Q: The target is a PRC-barrel domain-containing protein from bacteria, with this sequence: MIASREHNGKSLISIIDGKDLGEIKGLYLDLDMRHVAGVFTGTEGLINRKALAVSRSDVNVMGIDAWLVSGSDVIHPLEEIPESSLFIPVSDLHGREIQTEGGTKLCVVDDVLIDNDGHVLGFALGKVFAQGPLAERKAIARDAITDLGSREKPMTANLSQAESLSIQTI
The starting binder, a small helical protein, reads: NAARELMERFQRAEDDEFSPILVEAAELRQDVYERLKAVGPDSPEARRLREEMYFLSDLFKLIWKRMREAAAAAEQ

This is the structural model for those sequences.
Amino acid sequence: MIASREHNGKSLISIIDGKDLGEIKGLYLDLDMRHVAGVFTGTEGLINRKALAVSRSDVNVMGIDAWLVSGSDVIHPLEEIPESSLFIPVSDLHGREIQTEGGTKLCVVDDVLIDNDGHVLGFALGKVFAQGPLAERKAIARDAITDLGSREKPMTANLSQAESLSIQTI
Amino acid sequence: NAARELMERFQRAEDDEFSPILVEAAELRQDVYERLKAVGPDSPEARRLREEMYFLSDLFKLIWKRMREAAAAAEQ
């Protein structure tokens, strides 16, 4: 398990010919924030800048040294990737508040915690408003989240699950 | 040991066999890293696993270099 930003700057290497296609600049999640859906690699254009991405389906290994991809032609404009209109950039989650089901502020998202296969295990926390297990651990399990919110709405967590569900931080 | 067996496969490999070995080296390094996180940081096992991590990192870079060289030669 690692925070998604720890992958930023890693090379994308084609397993066909060893070509270095560029660097990871961020990750996309699927709409329910359960899986990595793609990789942000940069932008193209000057005025109407468009995101360039690699689909998760072209990622073979999410490695410590580099990510391995299926070929040298896997980088596309984001809009050409199937279902990409449903993708959530991890950067959109930074600073999103998490509240209890009763509306009490719990914490603020800093990053997303993912496993080696691209599963979202939970969220790393930047600020925690109350003392207790969340403040000590600085992480909340994905399974404790009952509503994902939006850019303008907080996430909602089940407080009992937020405090009791473990996330392995190693 | 799996890391040394992978090096031996690489040493015997033809150019078209490098890709799966590169993938296995990356996957094995990930597995070793997960085991390293599960043990005490000052244990003899942690030191052994860190050494295995460095070996696999060097192996990955070597295979990757050979793949780029093979691809460049094929273009000539």
């Amino acid at each position: 398990m690692i925070a998604s930003r720890e992958h930023n700057g890693k090379s994308l290497i084609s397993i066909i010919d060893g070509k270095d296609l560029g660097e990871i600049k961020g990750l996309y999640l699927d709409l329910d924030m359960r899986h990595v859906a793609g990789v942000f690699t940069g932008t193209e254009g000057l005025i109407n800048r468009k995101a360039l991405a690699v689909s998760r389906s072209d990622v073979n290994v999410m490695g410590i040294d580099a990510w391995l991809v299926s070929g040298s032609d896997v980088i596309h404009p984001l809009e050409e990737i199937p279902e990409s209109s449903l993708f959530i950039p991890v950067s959109d989650l930074h600073g999103r508040e998490i509240q209890t089901e009763g509306g009490t502020k719990l914490c603020v998202v800093d990053d997303v915690l993912i496993d080696n296969d691209g599963h979202v295990l939970g969220f790393a926390l930047g600020k925690v408003f109350a003392q207790g297990p969340l403040a000590e651990r600085k992480a909340i399990a994905r399974d404790a989240i009952t509503d994902l919110g939006s850019r303008e709405k907080p996430m909602t967590a089940n407080l009992s699950q937020a405090e009791s569900l473990s996330i392995q931080t190693i | 040991n799996a890391a040394r067996e992978l090096m031996e496969r690489f040493q015997r490999a033809e150019d078209d066999e490098f890709s799966p070995i590169l993938v296995e080296a990356a996957e094995l390094r990930q597995d070793v890293y997960e085991r390293l996180k599960a043990v005490g940081p000052d244990s003899p096992e942690a030191r052994r696993l860190r050494e295995e991590m460095y070996f696999l990192s060097d192996l990955f870079k070597l295979i990757w270099k050979r793949m780029r060289e093979a691809a460049a030669a094929a273009e000539q």
Everything discussed here, structures and outcomes alike, is computed prediction; none of it comes from an assay. Take a first step with three swaps at once: alanine in place of Leu22, methionine in place of Lys37 and tyrosine in place of Phe60. In which direction does the trio push binding?

A: Sharply downward, by prediction, so the baseline stays as it is. In the baseline, the binder's Leu22 (helix 2) packs against the target's Leu68, and Phe60 (helix 3) covers Ile13 and Leu68. Lys37, further along helix 2, hydrogen-bonds to the backbone of the target's Met1. With all three swapped, the model no longer settles on a trustworthy placement, so there are no new contacts to compare. Losing greasy bulk at 22 and a polar group at 37 may both hurt, but the step can't say which swap matters most.

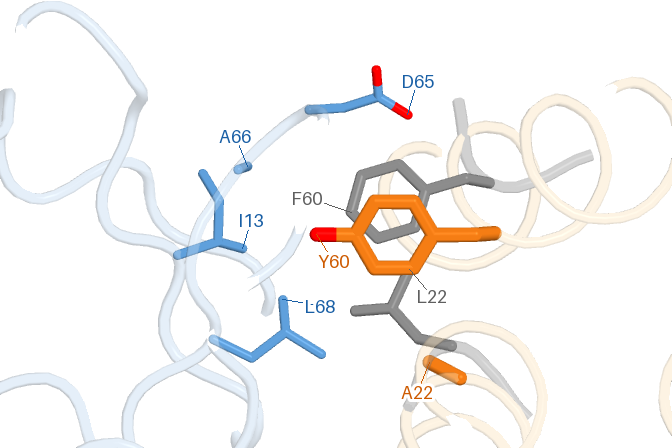
Alanine in place of Leu22 and tyrosine in place of Phe60, old side chains gray and new ones orange, with the target's Ile13, Asp65, Ala66 and Leu68 in blue. In every panel, a dashed line is a polar contact in that particular model; the description keeps to bonds found in a majority of the models.

Q: Would it be possible for you to tell me how binding shifts, if at all, with asparagine in place of Arg68?

A: It shifts downward, and by a lot, in the predictions; the baseline keeps its arginine. Arg68 sits on helix 3 and lies against the target's Gly18, in a loop. Asparagine there makes only slight contact with Asp17, Gly18 and Lys19. The likely reason is size: asparagine is much shorter and covers less of the loop.

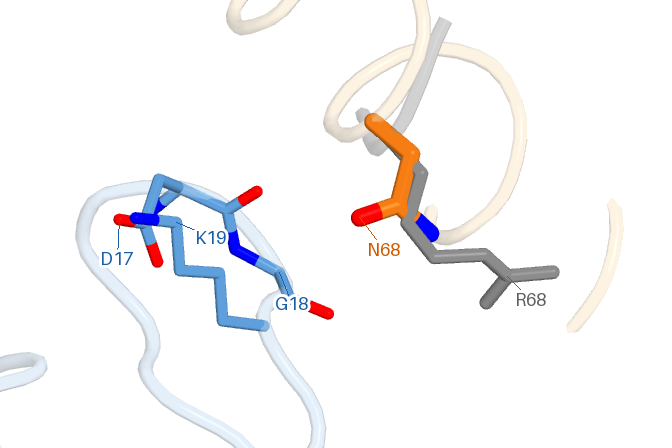
Asparagine in place of Arg68, beside the target's Asp17, Gly18 and Lys19.

Q: True or false: isoleucine in place of Met67 makes this a weaker binder of the target.

A: False; it is predicted to become a stronger one, and the swap joins the baseline. That isn't obvious from position 67 itself. On helix 3, Met67 touches the target's Ile15, Asp17 and Gly18, while Ile67 keeps only Asp17. Elsewhere the binder's Ser19 and Leu22 now pack on Ile15, and Ala26 on Val61, though Lys37 loses its hydrogen bond to Met1 and Phe60 its contact with Ile13. With gains and losses on both sides, the contacts don't fully explain the improvement.

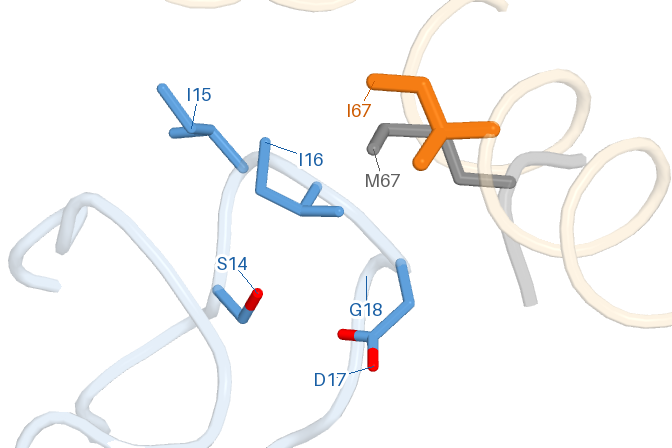
Isoleucine in place of Met67, near the target's Ser14, Ile15, Ile16, Asp17 and Gly18.

Q: Next, helix 2. In which direction does isoleucine in place of Arg29 push binding?

A: Steeply downward, according to the model, so Arg29 stays. In the baseline this arginine forms a salt bridge with the target's Asp65. Isoleucine has no charge or polar group to offer an aspartate, and it only grazes Ile64 and Asp65. The whole binder also shifts in the predicted complex: Leu22 and Val23 come off Ile15, and Gln30 loses a hydrogen bond to the backbone of Ile64.

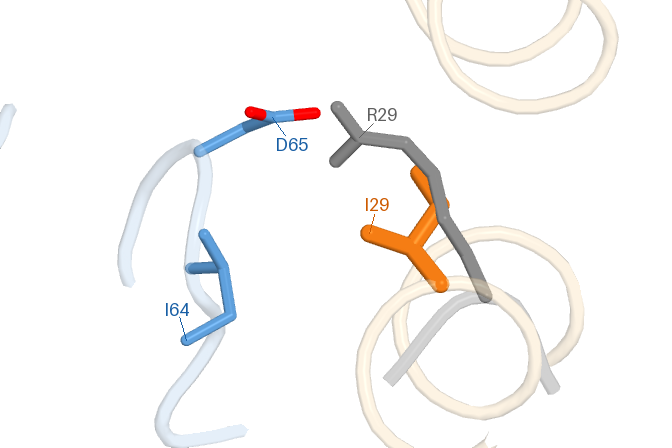
Isoleucine in place of Arg29, with the target's Ile64 and Asp65.

Q: Would it be possible for you to tell me what happens to binding, if anything, with glycine in place of Ala71?

A: It is predicted to drop, so the alanine remains. Ala71, on helix 3, rests against the target's Asp17. Glycine has no side chain to do that, and the contact disappears. The binder's Glu75 does pick up a salt bridge with the target's Lys19, but in the prediction that doesn't make up the difference.

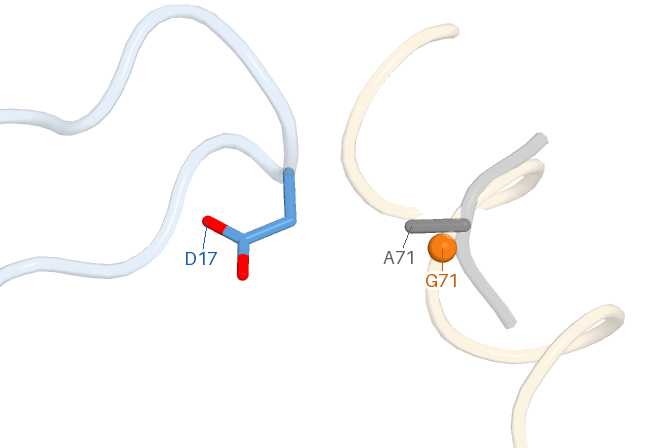
Glycine in place of Ala71, facing the target's Asp17.

Q: True or false: phenylalanine in place of Met53 weakens the binder.

A: False; the prediction has it binding more strongly, and Phe53 enters the baseline alongside Ile67. At the start of helix 3, Met53 scarcely reaches the target's Ile64, whereas the phenylalanine packs firmly against it. A broad aromatic ring probably gives this greasy loop residue a better partner.

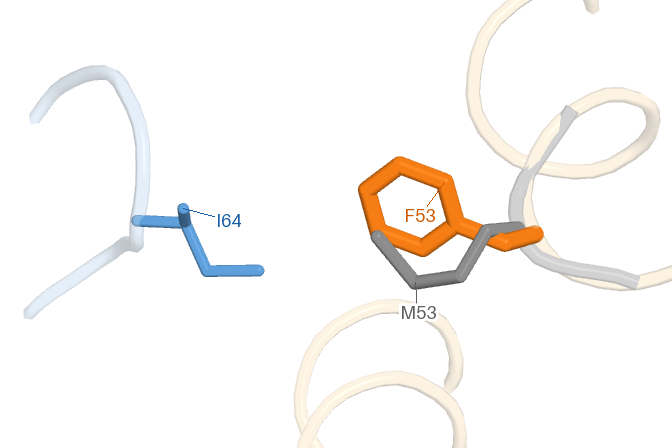
Phenylalanine in place of Met53, next to the target's Ile64.

Q: Staying at that position, in which direction does lysine in place of Phe53 push things?

A: Downward, by prediction, and the baseline keeps Phe53. The packing on Ile64 goes, and lysine makes no lasting contact with the target in its place. The binder's Glu34 also loses its hydrogen bond to the target's Asn116. A charged side chain is likely a poor match for a hydrophobic neighbor like Ile64.

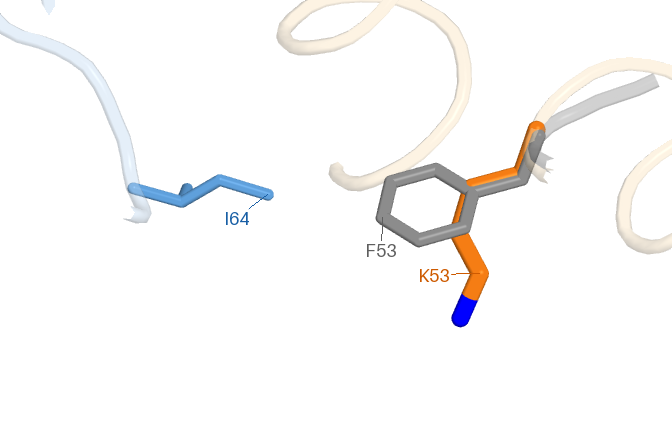
Lysine in place of Phe53, next to the target's Ile64.

Q: Now three swaps together: methionine in place of Ser19, leucine in place of Val23 and lysine in place of Arg68. Would it be possible for you to tell me how binding shifts, if it does?

A: It falls a long way in the predictions, and none of the three is kept. In the baseline, Ser19 hydrogen-bonds to the backbone of the target's Ile15 and packs on that residue, Val23 sits against Ile15 and Asn60, and Arg68 lies on Gly18. After the swaps the model finds no placement it can trust. Methionine can't replace serine's hydrogen bond, which may contribute, but this step alone can't separate the three.

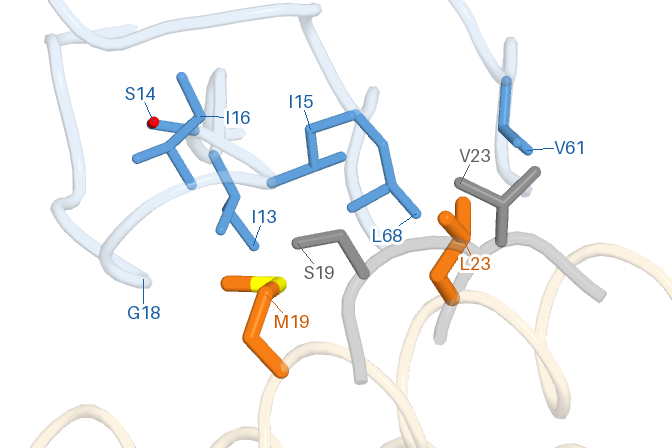
Methionine in place of Ser19 and leucine in place of Val23, with the target's Ile13, Ser14, Ile15, Ile16, Gly18, Val61 and Leu68.

Q: True or false: asparagine in place of Trp64 makes for weaker binding.

A: True, and much weaker, if the prediction holds; the tryptophan stays. Trp64, on helix 3, packs on the target's Ile13 and Gly18 and hydrogen-bonds to the backbone of Gly18. With asparagine, the predicted complex loses any reliable arrangement. Asparagine is polar but far smaller, so the probable cost is the large aromatic surface.

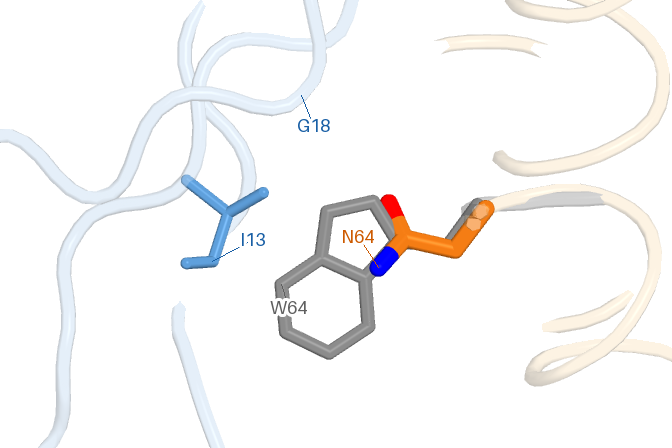
Asparagine in place of Trp64, laid onto the earlier design's pose, with the target's Ile13 and Gly18.

Q: Back to position 19, this time alone. In which direction does phenylalanine in place of Ser19 push binding?

A: Far downward, as modelled, and the baseline is unchanged. Once more no dependable pose emerges, so the new contacts can't be read. What is at stake is serine's hydrogen bond to the backbone of Ile15 and its packing there. Phenylalanine is bulky and can't make that hydrogen bond, which plausibly explains the fall. Here the single swap is enough to do the damage.

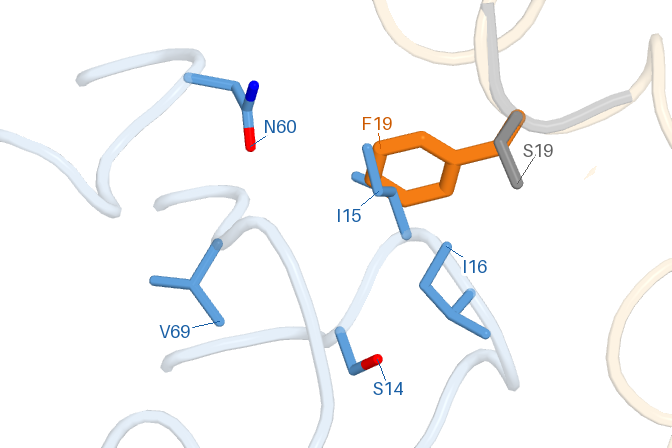
Phenylalanine in place of Ser19, laid onto the earlier design's pose, with the target's Ser14, Ile15, Ile16, Asn60 and Val69.

Q: Would it be possible for you to tell me how glutamine in place of Trp64 changes binding, if at all?

A: It is predicted to weaken it, so Trp64 stays. Curiously, the listed contacts are the same: glutamine still packs on Ile13 and Gly18 and still hydrogen-bonds to the backbone of Gly18. Those contacts don't account for the loss. Glutamine does have less surface than tryptophan, and no aromatic ring, so the same partners may simply be covered less well.

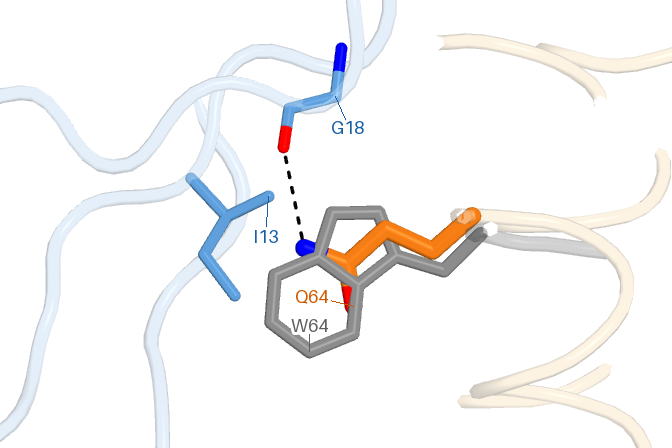
Glutamine in place of Trp64, with the target's Ile13 and Gly18.

Q: True or false: arginine in place of Phe53 gives a weaker binder.

A: True, in the prediction, and Phe53 is retained. Like lysine, arginine makes no steady contact with the target here, and the packing on Ile64 is lost. Its greater length doesn't rescue it, which fits the idea that this spot favors a hydrophobic side chain over a charged one.

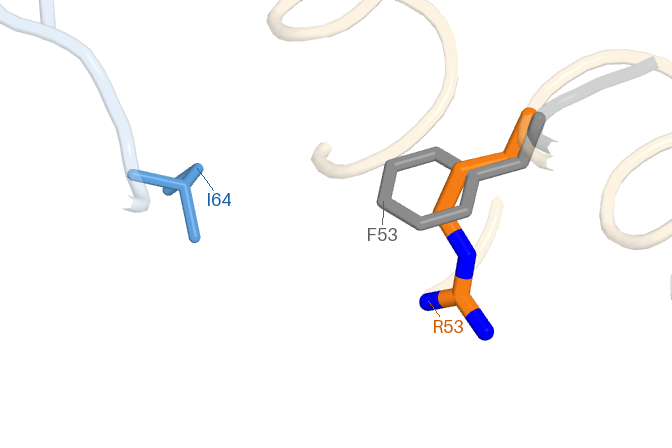
Arginine in place of Phe53, with the target's Ile64.

Q: Another trio: glutamine in place of Arg29, asparagine in place of Gln30 and arginine in place of Ser57. In which direction do they push binding?

A: Upward, by prediction, and all three join the baseline. Gln29 gives up the salt bridge with the target's Asp65 but hydrogen-bonds to it and packs on Ile64. Arg57, on helix 3, where the serine made no steady contact, now forms its own salt bridge with Asp65. Asn30 hydrogen-bonds to the backbone of Met62 and Ile64 and packs on Gly63 and Asn116. Nearby, Val23 and Glu27 gain packing on Val61, and Glu34 trades its hydrogen bond to Asn116 for one to the backbone of Met1; Leu22 loses Ile15. A positive charge at 57 may stand in for the one given up at 29, but the credit belongs to the set.

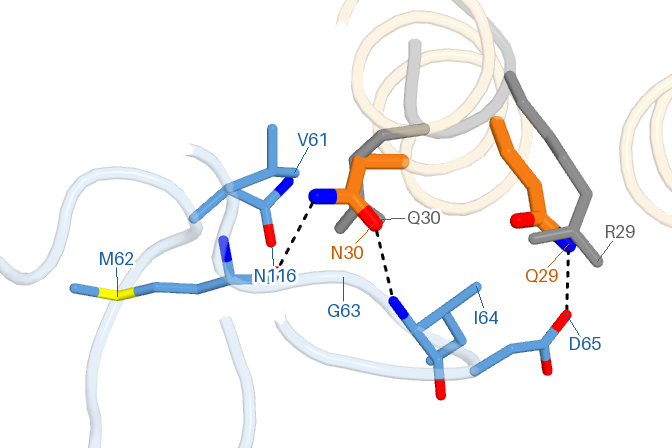
Glutamine in place of Arg29 and asparagine in place of Gln30, with the target's Val61, Met62, Gly63, Ile64, Asp65 and Asn116.

Q: Would it be possible for you to tell me how binding moves, if it moves, with valine in place of Ile67?

A: It hardly moves in the predictions, so isoleucine is kept. Valine packs on the target's Asp17 just as isoleucine does. Around it, Ala26 gains Leu68 and Lys37 gains Ile170, while Ser19 loses its packing on Ile15. The two side chains are close in size and equally greasy, so a near tie is unsurprising.

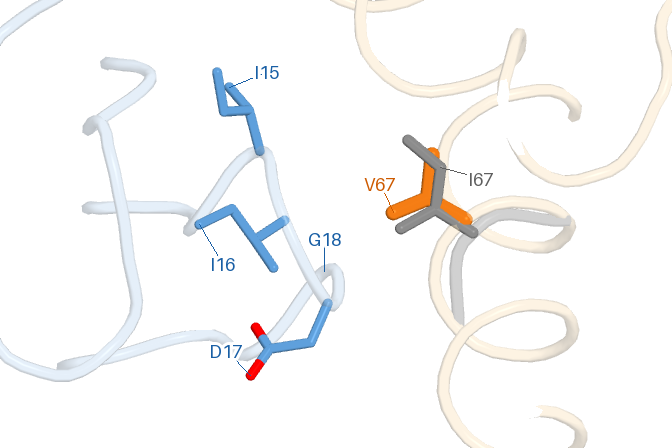
Valine in place of Ile67, with the target's Ile15, Ile16, Asp17 and Gly18.

Q: True or false: isoleucine in place of Val23 makes the binder weaker.

A: False; predicted binding barely changes, and the baseline keeps valine. Isoleucine holds on to the target's Ile15 and Val61 and adds Asn60, but the binder's Phe60 comes off Ile13. The slightly larger side chain seems to gain about as much as is lost elsewhere.

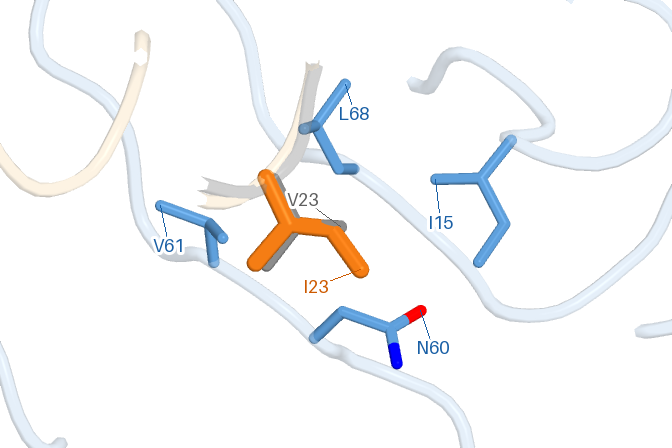
Isoleucine in place of Val23, with the target's Ile15, Asn60, Val61 and Leu68.

Q: Which design comes out best overall, then?

A: The baseline as it stood after the glutamine, asparagine and arginine trio. It carries Gln29, Asn30, Phe53, Arg57 and Ile67, and is predicted to bind far better than the starting design. Its sequence: NAARELMERFQRAEDDEFSPILVEAAELQNDVYERLKAVGPDSPEARRLREEFYFLRDLFKLIWKRIREAAAAAEQ

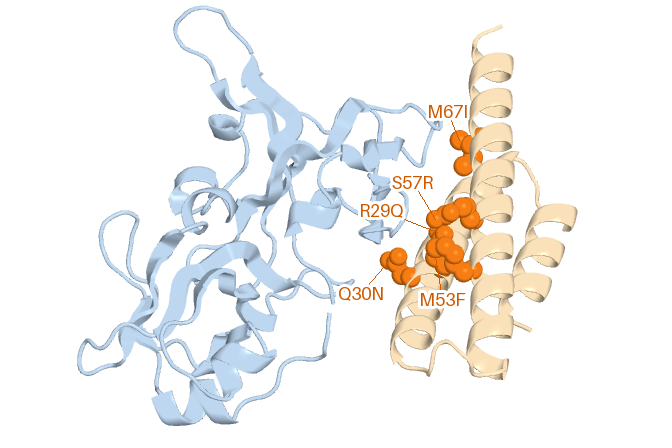
The whole final complex, target in pale blue and binder in pale orange, with the side chains that differ from the start shown as orange spheres.

Q: What does this target want from a binder?

A: The predictions favor two helices that share the work. On helix 3, position 64 wants tryptophan over Ile13 and Gly18; both smaller polar replacements lose ground, even when the listed contacts survive. Position 53 wants a hydrophobic side chain against Ile64, with phenylalanine ahead of methionine and both ahead of lysine or arginine. Position 67 does well with isoleucine or valine near Asp17. Position 68 favors arginine over short asparagine, while lysine was only tried in company. Position 71 prefers alanine to glycine.

On helix 2, position 19 wants a small side chain that can hydrogen-bond to the backbone of Ile15; phenylalanine fails there by itself. Position 23 accepts valine or isoleucine. Around Asp65, the binder should offer polar or positively charged groups: arginine at 29 works, and so does glutamine at 29 together with asparagine at 30 and arginine at 57, though the share of each is unknown. A greasy isoleucine at 29 is best avoided. Leu22, Lys37 and Phe60 look worth keeping, but more tentatively, since they were only changed together.